# Shaping an antibody against a tail terminator

The surface this antibody covers on the tail terminator from Methylobacteriaceae is a stretch of strands bordered by loops. Acidic side chains are scattered among hydrophobic patches, and one loop also carries basic residues.

Target sequence: MPSKREQVIEAVAALVKAALPKAAHYRNEVKQRTIPTNGYVNVDDGDPGDPEVTLNPTTWIYEHELPVEVAANAYGTKTAEQRLDAMLQAIGGAVAADRTLGGLCDYLQVSAAATEPLTAEGAKVSRLAVVGITAVYGTTDPLN

Starting antibody Fv: VH: QITLKESGPTLVKPTQTLTLTCTVSGFSIKLYPIHWIRQPPGKALEWLGVIYTNRGTNYNAAFMSRLTITKDNSKNQVVLTMNNMDPVDTATYYCARFIRIMQAALYWGQGTLVTVSS VL: DIQMTQSPSSLSASVGDRVTITCKASQDIDSWLAWYQQKPGKAPKLLIYDASIRNTGVPDRFSGSGYGTDFTFTISSLQPEDIATYFCQQGYSNEYTFGQGTKLEIK

In silico complex, binder last:
């Protein structure tokens, strides 16, 4: 049985993969050479951060933000901007449809942060954004 | 609107420990790795290391015995610690944000000159 | 680690000249090569990544080419504001390395 932390990360990755089944999906990918035709998503484990500790019973509560990198290129009649926007909307919709990861966490939230154009004129058919997906969950053991 | 700014002492004596802080605004270090790079006067840039979003680190092998990079997500700050400073470590120190698909540093701090002398 | 060797180490040219700088990697780095401009007292500025792709806002007189081990950076028509040091950087390995730089001066 994976730790609660690992279960939450895998469930976020699965939720995003289900929202974007045609994109390439990576976890903790450090190096990426190209953007596939249907884009890619890279989910980083992130940092669970410092928990709040409750006393009845003892519970470690984490606000765990996972960086989710999303990339698109132009294809057909659609620009990279349009395709990236559609990918971000799909992720937002998937989170809105399952705010507890099937009961695995107390609350799942998408941060409004950090969408920026990364591509220069020379890479003119691609766009990249990083969004934060925050899962709030408790555990009885920081390593469980 | 994205800024990185290095702060800390500008003069350090040999054998002392250098501590520099990179303060970031316009983005969250919970979402992006932060790198440290230095440049001795008139010489090439040297990549020192990176701290990833999960607090994992990767260091230049030439410096890894003296180098520690840490971060405080709540303050949006990254800290470089380098032990046993020597006059050859005199350099301008930069923090930077690389773009993963570029494998290159798009955003740089303004840099801070650290002089190591008796 | 991957050594990056630039040539020349310094260069003097006139406004309007074509300037060429080369960078050689000690091993095959595919196209993971970036070029930076650094003016005195300033942080480096990224000009080109992936060997040939210009960063946003970089004038089209700046270009790059190459693959594998041999890379070229070109300024097609030198301008007065191009006085700077230029250097390459490989991004193939996670231990990034930089060329020693080329100091460009205008006659």
């Amino acid at each position: 049985m994976p730790s609660k932390r690992e279960q939450v990360i895998e469930a976020v990755a699965a939720l995003v993969k289900a929202a974007l089944p045609k994109a390439a999906h990576y976890r903790n990918e450090v190096k990426q050479r190209t953007i596939p035709t249907n884009g890619y998503v890279n989910v980083d484990d992130g940092d669970p951060g410092d928990p709040e500790v409750t006393l009845n019973p003892t519970t470690w509560i984490y606000e765990h933000e996972l960086p989710v990198e999303v990339a698109a290129n132009a294809y057909g009649t659609k620009t990279a901007e349009q395709r990236l926007d559609a990918m971000l909307q799909a992720i937002g919709g998937a989170v809105a449809a399952d705010r507890t990861l099937g009961g695995l966490c107390d609350y799942l939230q998408v941060s409004a942060a950090a969408t920026e154009p990364l591509t220069a004129e020379g890479a003119k058919v691609s766009r990249l954004a990083v969004v934060g997906i925050t899962a709030v969950y408790g555990t009885t053991d920081p390593l469980n | 609107q994205i800024t990185l700014k290095e702060s800390g002492p500008t003069l350090v004596k040999p054998t002392q420990t250098l501590t520099l802080t990179c303060t970031v605004s316009g983005f969250s270090i919970k979402l992006y790795p932060i790198h440290w790079i230095r440049q001795p006067p008139g010489k090439a840039l040297e990549w020192l290391g990176v701290i990833y979003t999960n607090r994992g680190t990767n260091y230049n092998a030439a410096f890894m015995s003296r180098l520690t990079i840490t971060k405080d997500n709540s303050k949006n700050q990254v800290v470089l610690t380098m032990n046993n400073m020597d006059p050859v470590d005199t350099a301008t120190y930069y923090c930077a944000r690389f773009i993963r698909i570029m494998q290159a540093a798009l955003y740089w701090g303004q840099g801070t000159l650290v002089t190591v002398s008796s | 680690d991957i050594q990056m060797t630039q040539s020349p180490s310094s260069l003097s040219a006139s406004v309007g000249d074509r300037v060429t700088i080369t960078c050689k990697a000690s091993q095959d780095i595919d196209s993971w090569l970036a070029w930076y401009q650094q003016k005195p007292g300033k942080a480096p500025k990224l000009l080109i990544y992936d060997a040939s792709i210009r960063n946003t806002g970089v004038p089209d007189r700046f270009s790059g080419s190459g693959y594998g081990t041999d890379f070229t950076f070109t300024i097609s028509s030198l301008q007065p504001e191009d006085i700077a040091t230029y250097f390459c950087q490989q991004g193939y390995s996670n231990e990034y390395t930089f060329g020693q730089g080329t100091k460009l001066e205008i006659k």

The prefixes H: and L: mark the antibody's heavy and light chains, and unprefixed residues belong to the target. Numbering is sequential along each chain. All structures, and all verdicts on whether binding gains, suffers or holds steady, come from computation rather than measurement. Each variant is built on, and compared with, the best design so far, called the reference.

## 1. H:R100K

Problem: In CDR-H3, H:Arg100 forms a salt bridge with Glu69, hydrogen-bonds to the Glu29 backbone and touches Val30. Does lysine make a better binder?

Solution: Yes, it is predicted to bind better, and it becomes the reference. Lysine keeps those interactions and adds Gln32, while H:Ile99 and H:Ile101 gain contacts. Its slimmer tip may let the loop settle while still offering a positive charge.

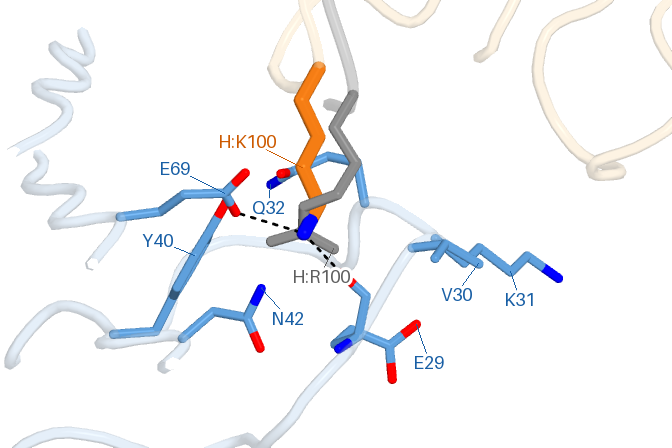
H:R100K near Glu29, Val30, Gln32 and Glu69, with the old side chain gray, the new one orange and target residues blue. Each close-up shows one of several predicted models, with close polar atoms joined by dashes; the text follows the consensus of the predictions, so the two can differ.

## 2. H:Y52F and H:T53S

Problem: In CDR-H2, H:Tyr52 rests against Val30, while H:Thr53 touches Pro67 and hydrogen-bonds to Asp44. Do phenylalanine and serine favour or disfavour binding?

Solution: They disfavour predicted binding and are dropped. Phenylalanine makes no lasting contact, and serine only grazes the target. The missing hydroxyl and methyl groups may help seat this loop, though their effects cannot be separated.

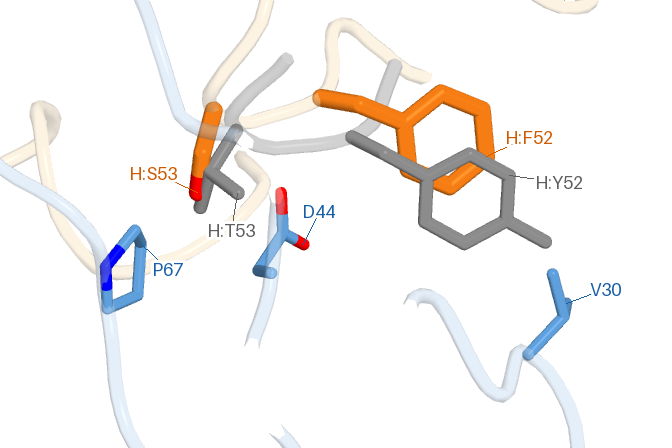
H:Y52F and H:T53S with Val30, Asp44 and Pro67.

## 3. H:I101L

Problem: H:Ile101 in CDR-H3 lies against Leu118 and Leu128. Does leucine leave binding intact?

Solution: Yes, and modelled binding improves, so the mutation is kept. Leucine retains both partners and reaches Gln32, Ser126 and Arg127, although H:Arg97 loses its salt bridge to Glu116. Branching farther from the backbone probably fits this hydrophobic patch better.

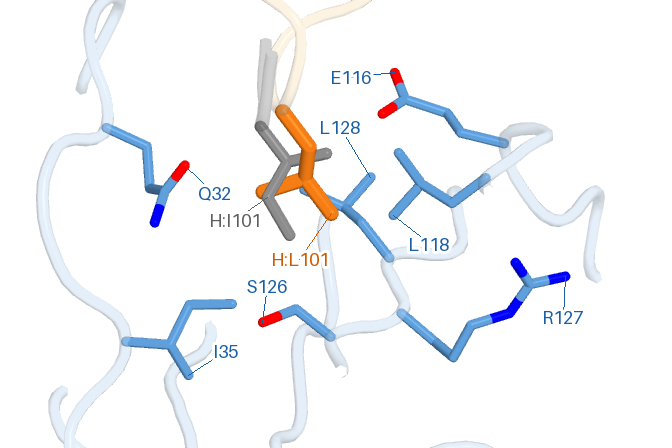
H:I101L with Gln32, Leu118, Ser126, Arg127 and Leu128.

## 4. L:S52L

Problem: L:Ser52 in CDR-L2 has no stable contact with the target. Is leucine a downgrade?

Solution: No, the prediction is essentially a lateral move, and serine stays. Leucine also finds no partner, so its added hydrophobic surface apparently goes unused.

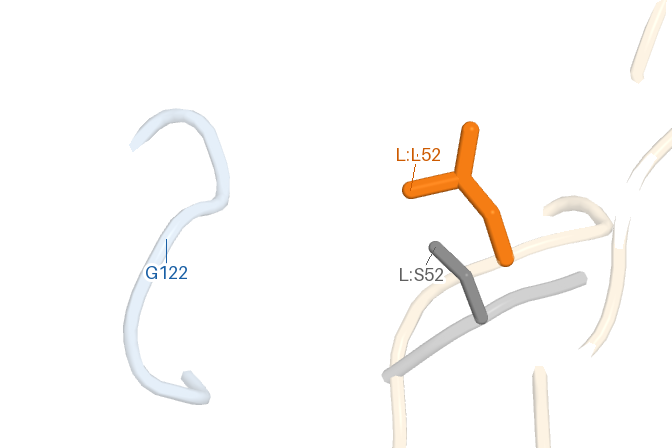
L:S52L with Gly122.

## 5. H:Y32N

Problem: H:Tyr32 in CDR-H1 leans on Val130. Is asparagine an improvement or a regression?

Solution: A large regression in predicted binding, so the reference stands. The variant cannot be placed reliably on the target, leaving its contacts unknown. A short polar amide is plausibly a poor substitute for a ring beside valine.

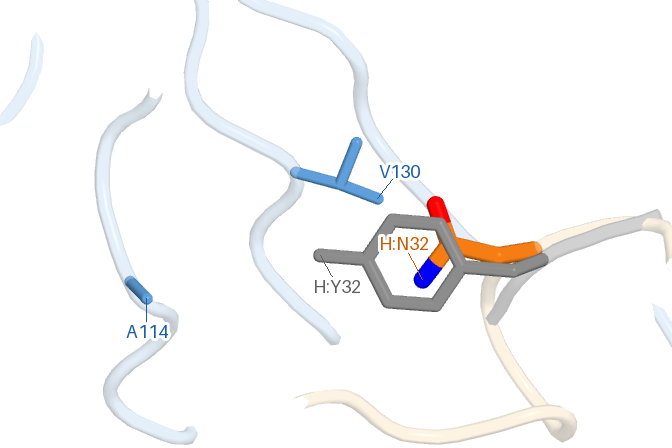
H:Y32N with Ala114 and Val130.

## 6. H:K100R and H:L101Y

Problem: In CDR-H3, H:Lys100 pairs with Glu69, and H:Leu101 contacts Gln32, Leu118 and Ser126 through Leu128. Do arginine and tyrosine make a better binder?

Solution: No, the computed binding is far poorer, and neither is kept. Arginine forms salt bridges with Asp44 and Glu69, but tyrosine lies against Gln32 and Ile35, leaving the leucine patch. The ring may be too bulky there, though the return to arginine could also contribute.

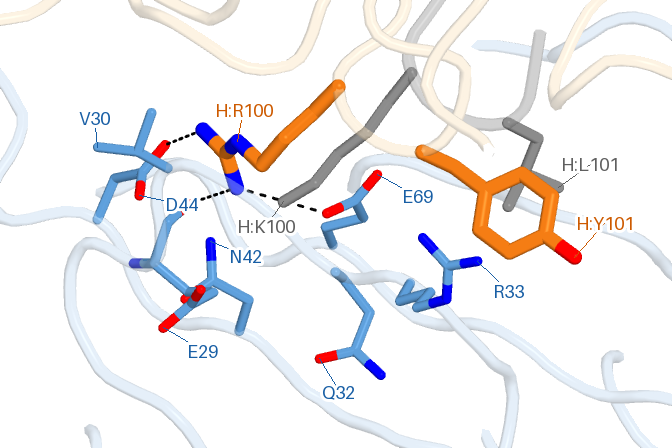
H:K100R and H:L101Y with Glu29, Gln32, Asp44 and Glu69.

## 7. H:Y32F and L:D50T

Problem: H:Tyr32 touches Val130, while L:Asp50 in CDR-L2 has no regular partner. Do phenylalanine and threonine favour or disfavour binding?

Solution: They favour predicted binding, and both enter the reference. Phenylalanine contacts Ala114, Glu116 and Val130, threonine meets Glu121, and H:Arg97 regains its salt bridge with Glu116. A less polar ring may sit more snugly, and removing a negative charge near Glu121 may ease repulsion. Neither mutation can be credited alone.

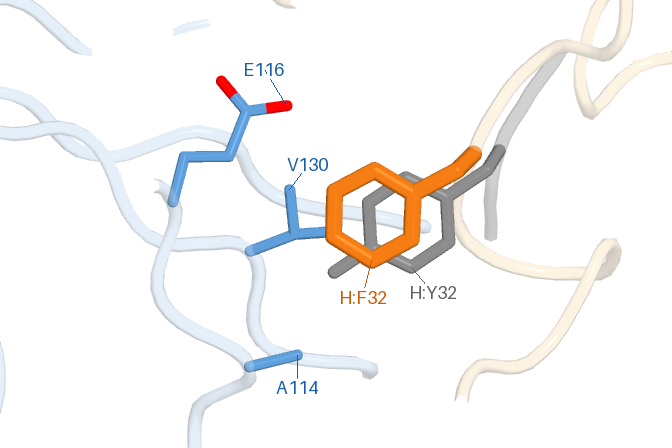
H:Y32F with Ala114, Glu116 and Val130.

## 8. L:I53Y

Problem: L:Ile53 in CDR-L2 sits against Ala120. Does tyrosine leave binding intact?

Solution: Yes, modelled binding is essentially untouched, and isoleucine stays. Tyrosine keeps the Ala120 contact and hydrogen-bonds to the Gly122 backbone. That bond may merely replace one with water.

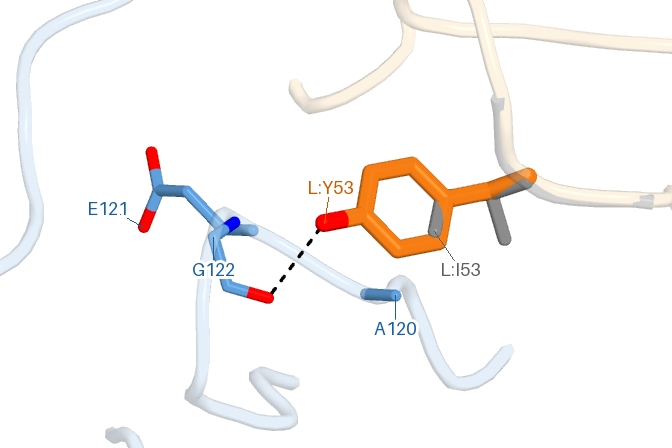
L:I53Y with Ala120, Glu121 and Gly122.

## 9. H:N54V

Problem: H:Asn54 in CDR-H2 nestles against Gly46. Is valine a downgrade?

Solution: Yes, a steep predicted downgrade, so asparagine stays. Valine touches Asp44 instead, and the framework residue H:Asn73 loses its hydrogen bond to Asp47. A branched, nonpolar side chain probably suits this acidic stretch poorly and may disturb the antibody loop.

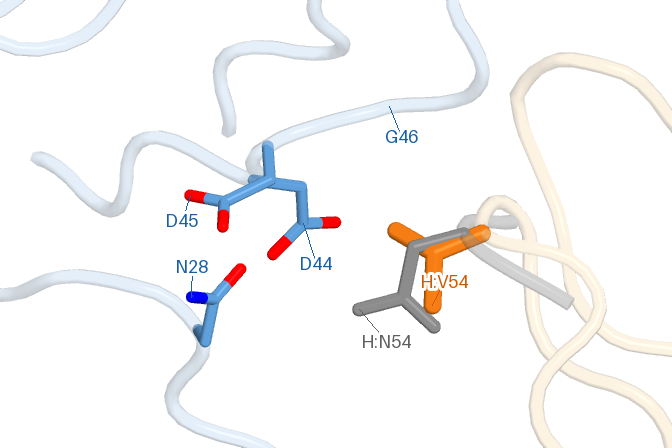
H:N54V with Asn28, Asp44, Asp45 and Gly46.

## 10. H:R55K

Problem: H:Arg55 in CDR-H2 forms a salt bridge with Asp47. Is lysine an improvement or a regression?

Solution: Neither; it is predicted to perform on par, and arginine stays. Lysine makes the same salt bridge, suggesting that charge matters more here than shape.

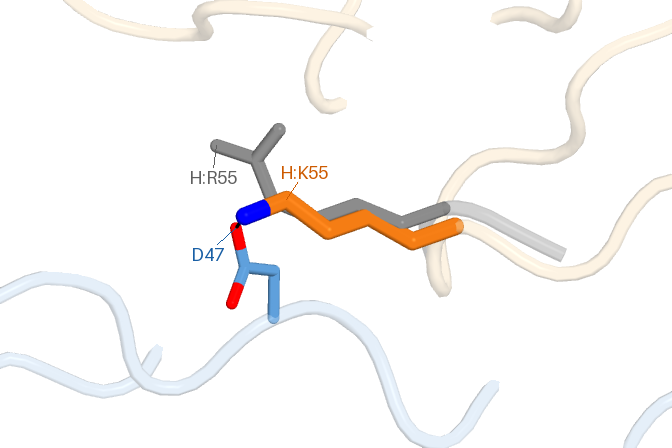
H:R55K with Asp47.

## 11. L:Y92W

Problem: L:Tyr92 in CDR-L3 hydrogen-bonds to Arg33 through its own backbone. Does tryptophan make a better binder?

Solution: No, the two are expected to bind about equally, so tyrosine remains. Tryptophan only brushes Lys31, and the bond to Arg33 disappears. This position seems to contribute little.

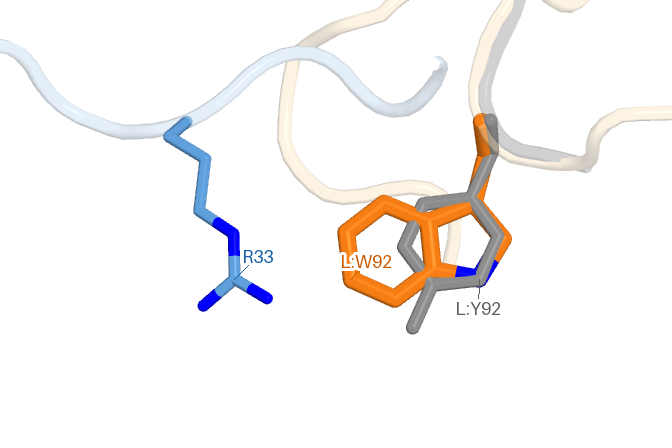
L:Y92W with Arg33.

## 12. H:I99R

Problem: H:Ile99 in CDR-H3 lies along Glu116 and Pro117. Does arginine favour or disfavour binding?

Solution: It does neither in the prediction and is not adopted. Arginine hydrogen-bonds to Thr119 and the backbones of Pro117 and Leu118. However, the antibody moves on the target, separating H:Tyr52 from Val30 and breaking the bond between H:Lys100 and Glu29. Gains and losses probably cancel.

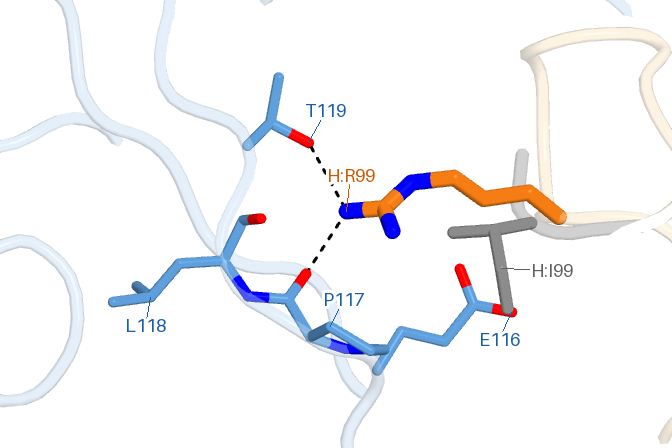
H:I99R with Glu116, Pro117, Leu118 and Thr119.

## 13. H:N54R and H:R55H

Problem: In CDR-H2, H:Asn54 touches Gly46 and H:Arg55 pairs with Asp47. Do arginine and histidine leave binding intact?

Solution: No, they impair computed binding and are discarded. H:Arg54 touches Asn28 and Gly46 and gains a salt bridge to Asp44, while histidine holds Asp47 by a hydrogen bond in place of the salt bridge. Losing asparagine's compact shape, or facing Asp47 with a mostly neutral histidine, could be responsible.

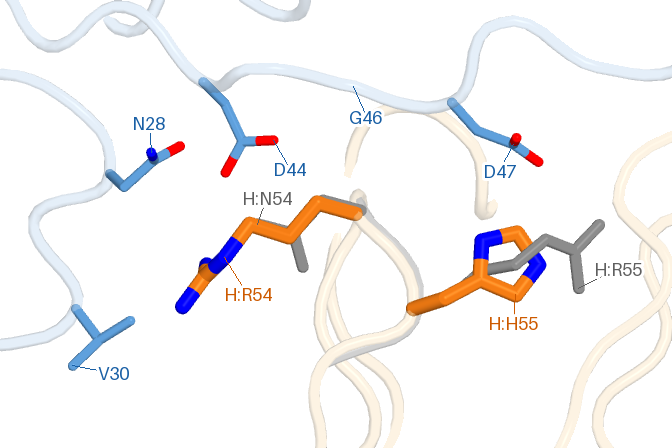
H:N54R and H:R55H with Asn28, Asp44, Gly46 and Asp47.

## 14. L:W32D and L:T50D

Problem: L:Trp32 in CDR-L1 rests on Arg33, and L:Thr50 in CDR-L2 on Glu121. Is aspartate at both positions a downgrade?

Solution: Yes, a predicted downgrade, and the reference holds. L:Asp32 finds no lasting partner, while L:Asp50 forms a salt bridge with Lys124. Losing the broad ring, returning an acid near Glu121, or both may outweigh that gain.

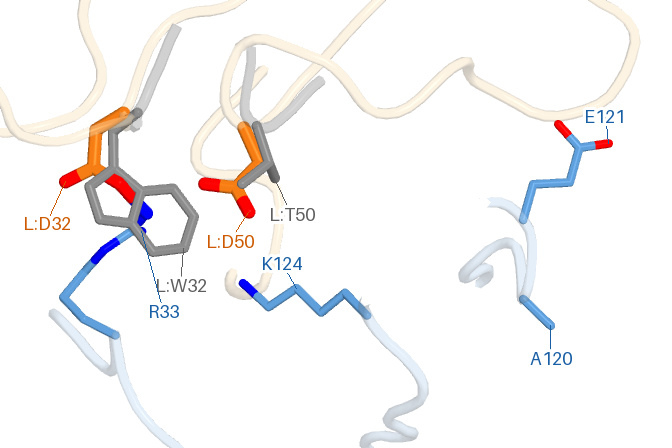
L:W32D and L:T50D with Arg33, Glu121 and Lys124.

## 15. H:Q103G

Problem: H:Gln103 in CDR-H3 hydrogen-bonds to Lys31. Is glycine an improvement or a regression?

Solution: An improvement in modelled binding, and it is carried forward. Glycine scarcely reaches Gln32, while L:Thr50 gains a hydrogen bond to the Ala120 backbone. Glycine's own contacts do not explain the result; extra room or backbone freedom may help its neighbours.

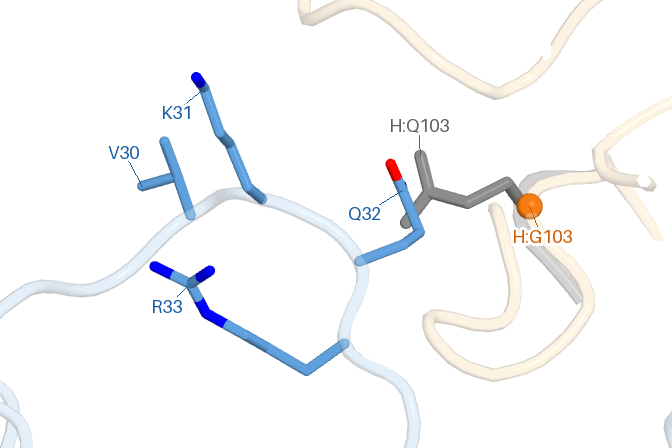
H:Q103G with Val30, Lys31, Gln32 and Arg33.

## 16. H:N54L

Problem: H:Asn54 now hydrogen-bonds to Asn28 and touches Asp44 and Gly46. Does leucine make a better binder?

Solution: No, it is predicted to be a much poorer binder, and asparagine stays. Leucine meets Asp45 and Gly46 but loses the hydrogen bond, and H:Leu31 slips off Val130. As with valine, a nonpolar side chain seems ill suited to these polar surroundings.

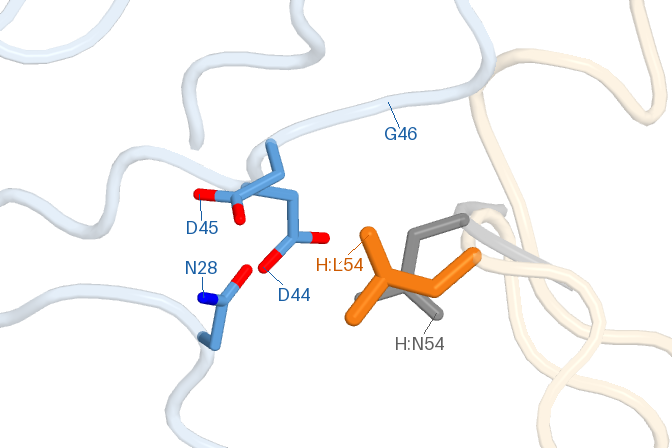
H:N54L with Asn28, Asp44, Asp45 and Gly46.

## The resulting design

Variant 15 is the best overall, with far better predicted binding than the start and a confidently modelled interface. It carries H:Y32F, H:R100K, H:I101L, H:Q103G and L:D50T.

Final sequence: VH: QITLKESGPTLVKPTQTLTLTCTVSGFSIKLFPIHWIRQPPGKALEWLGVIYTNRGTNYNAAFMSRLTITKDNSKNQVVLTMNNMDPVDTATYYCARFIKLMGAALYWGQGTLVTVSS VL: DIQMTQSPSSLSASVGDRVTITCKASQDIDSWLAWYQQKPGKAPKLLIYTASIRNTGVPDRFSGSGYGTDFTFTISSLQPEDIATYFCQQGYSNEYTFGQGTKLEIK

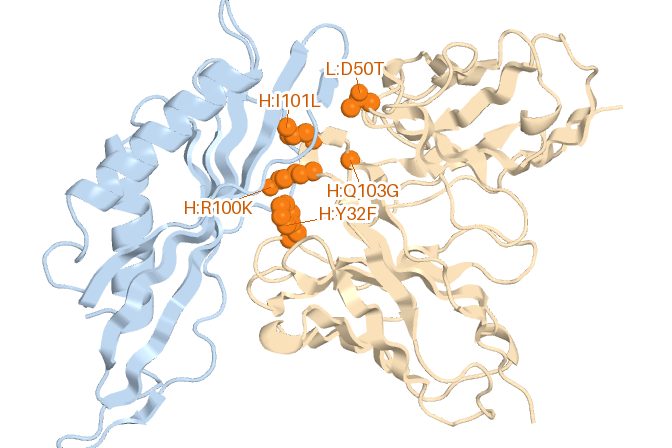
The whole final complex, with the target pale blue, the antibody pale orange and side chains that differ from the start as orange spheres.

## What this target wants from a binder

The predictions favour an interface carried mainly by the heavy chain. In CDR-H3 they prefer H:Lys100 facing Glu69, H:Leu101 on the hydrophobic patch around Leu128, and the minimal H:Gly103. In CDR-H1 they favour an aromatic ring, such as H:Phe32, against Val130.

In CDR-H2 they favour keeping H:Tyr52 and H:Thr53 as a pair, the compact polar H:Asn54 beside Asn28 and Asp44, and either arginine or lysine opposite Asp47. On the light chain they support L:Trp32 and a neutral L:Thr50 near Glu121, although that evidence comes only from paired mutations.

The changes to avoid, by these predictions, are a hydrophobic replacement for H:Asn54, a small polar residue in place of the CDR-H1 ring, and H:Arg100 combined with H:Tyr101. The larger side chains tried in place of L:Ser52, L:Ile53 and L:Tyr92 bring no predicted benefit, and an added hydrogen bond or salt bridge does not by itself promise better computed binding.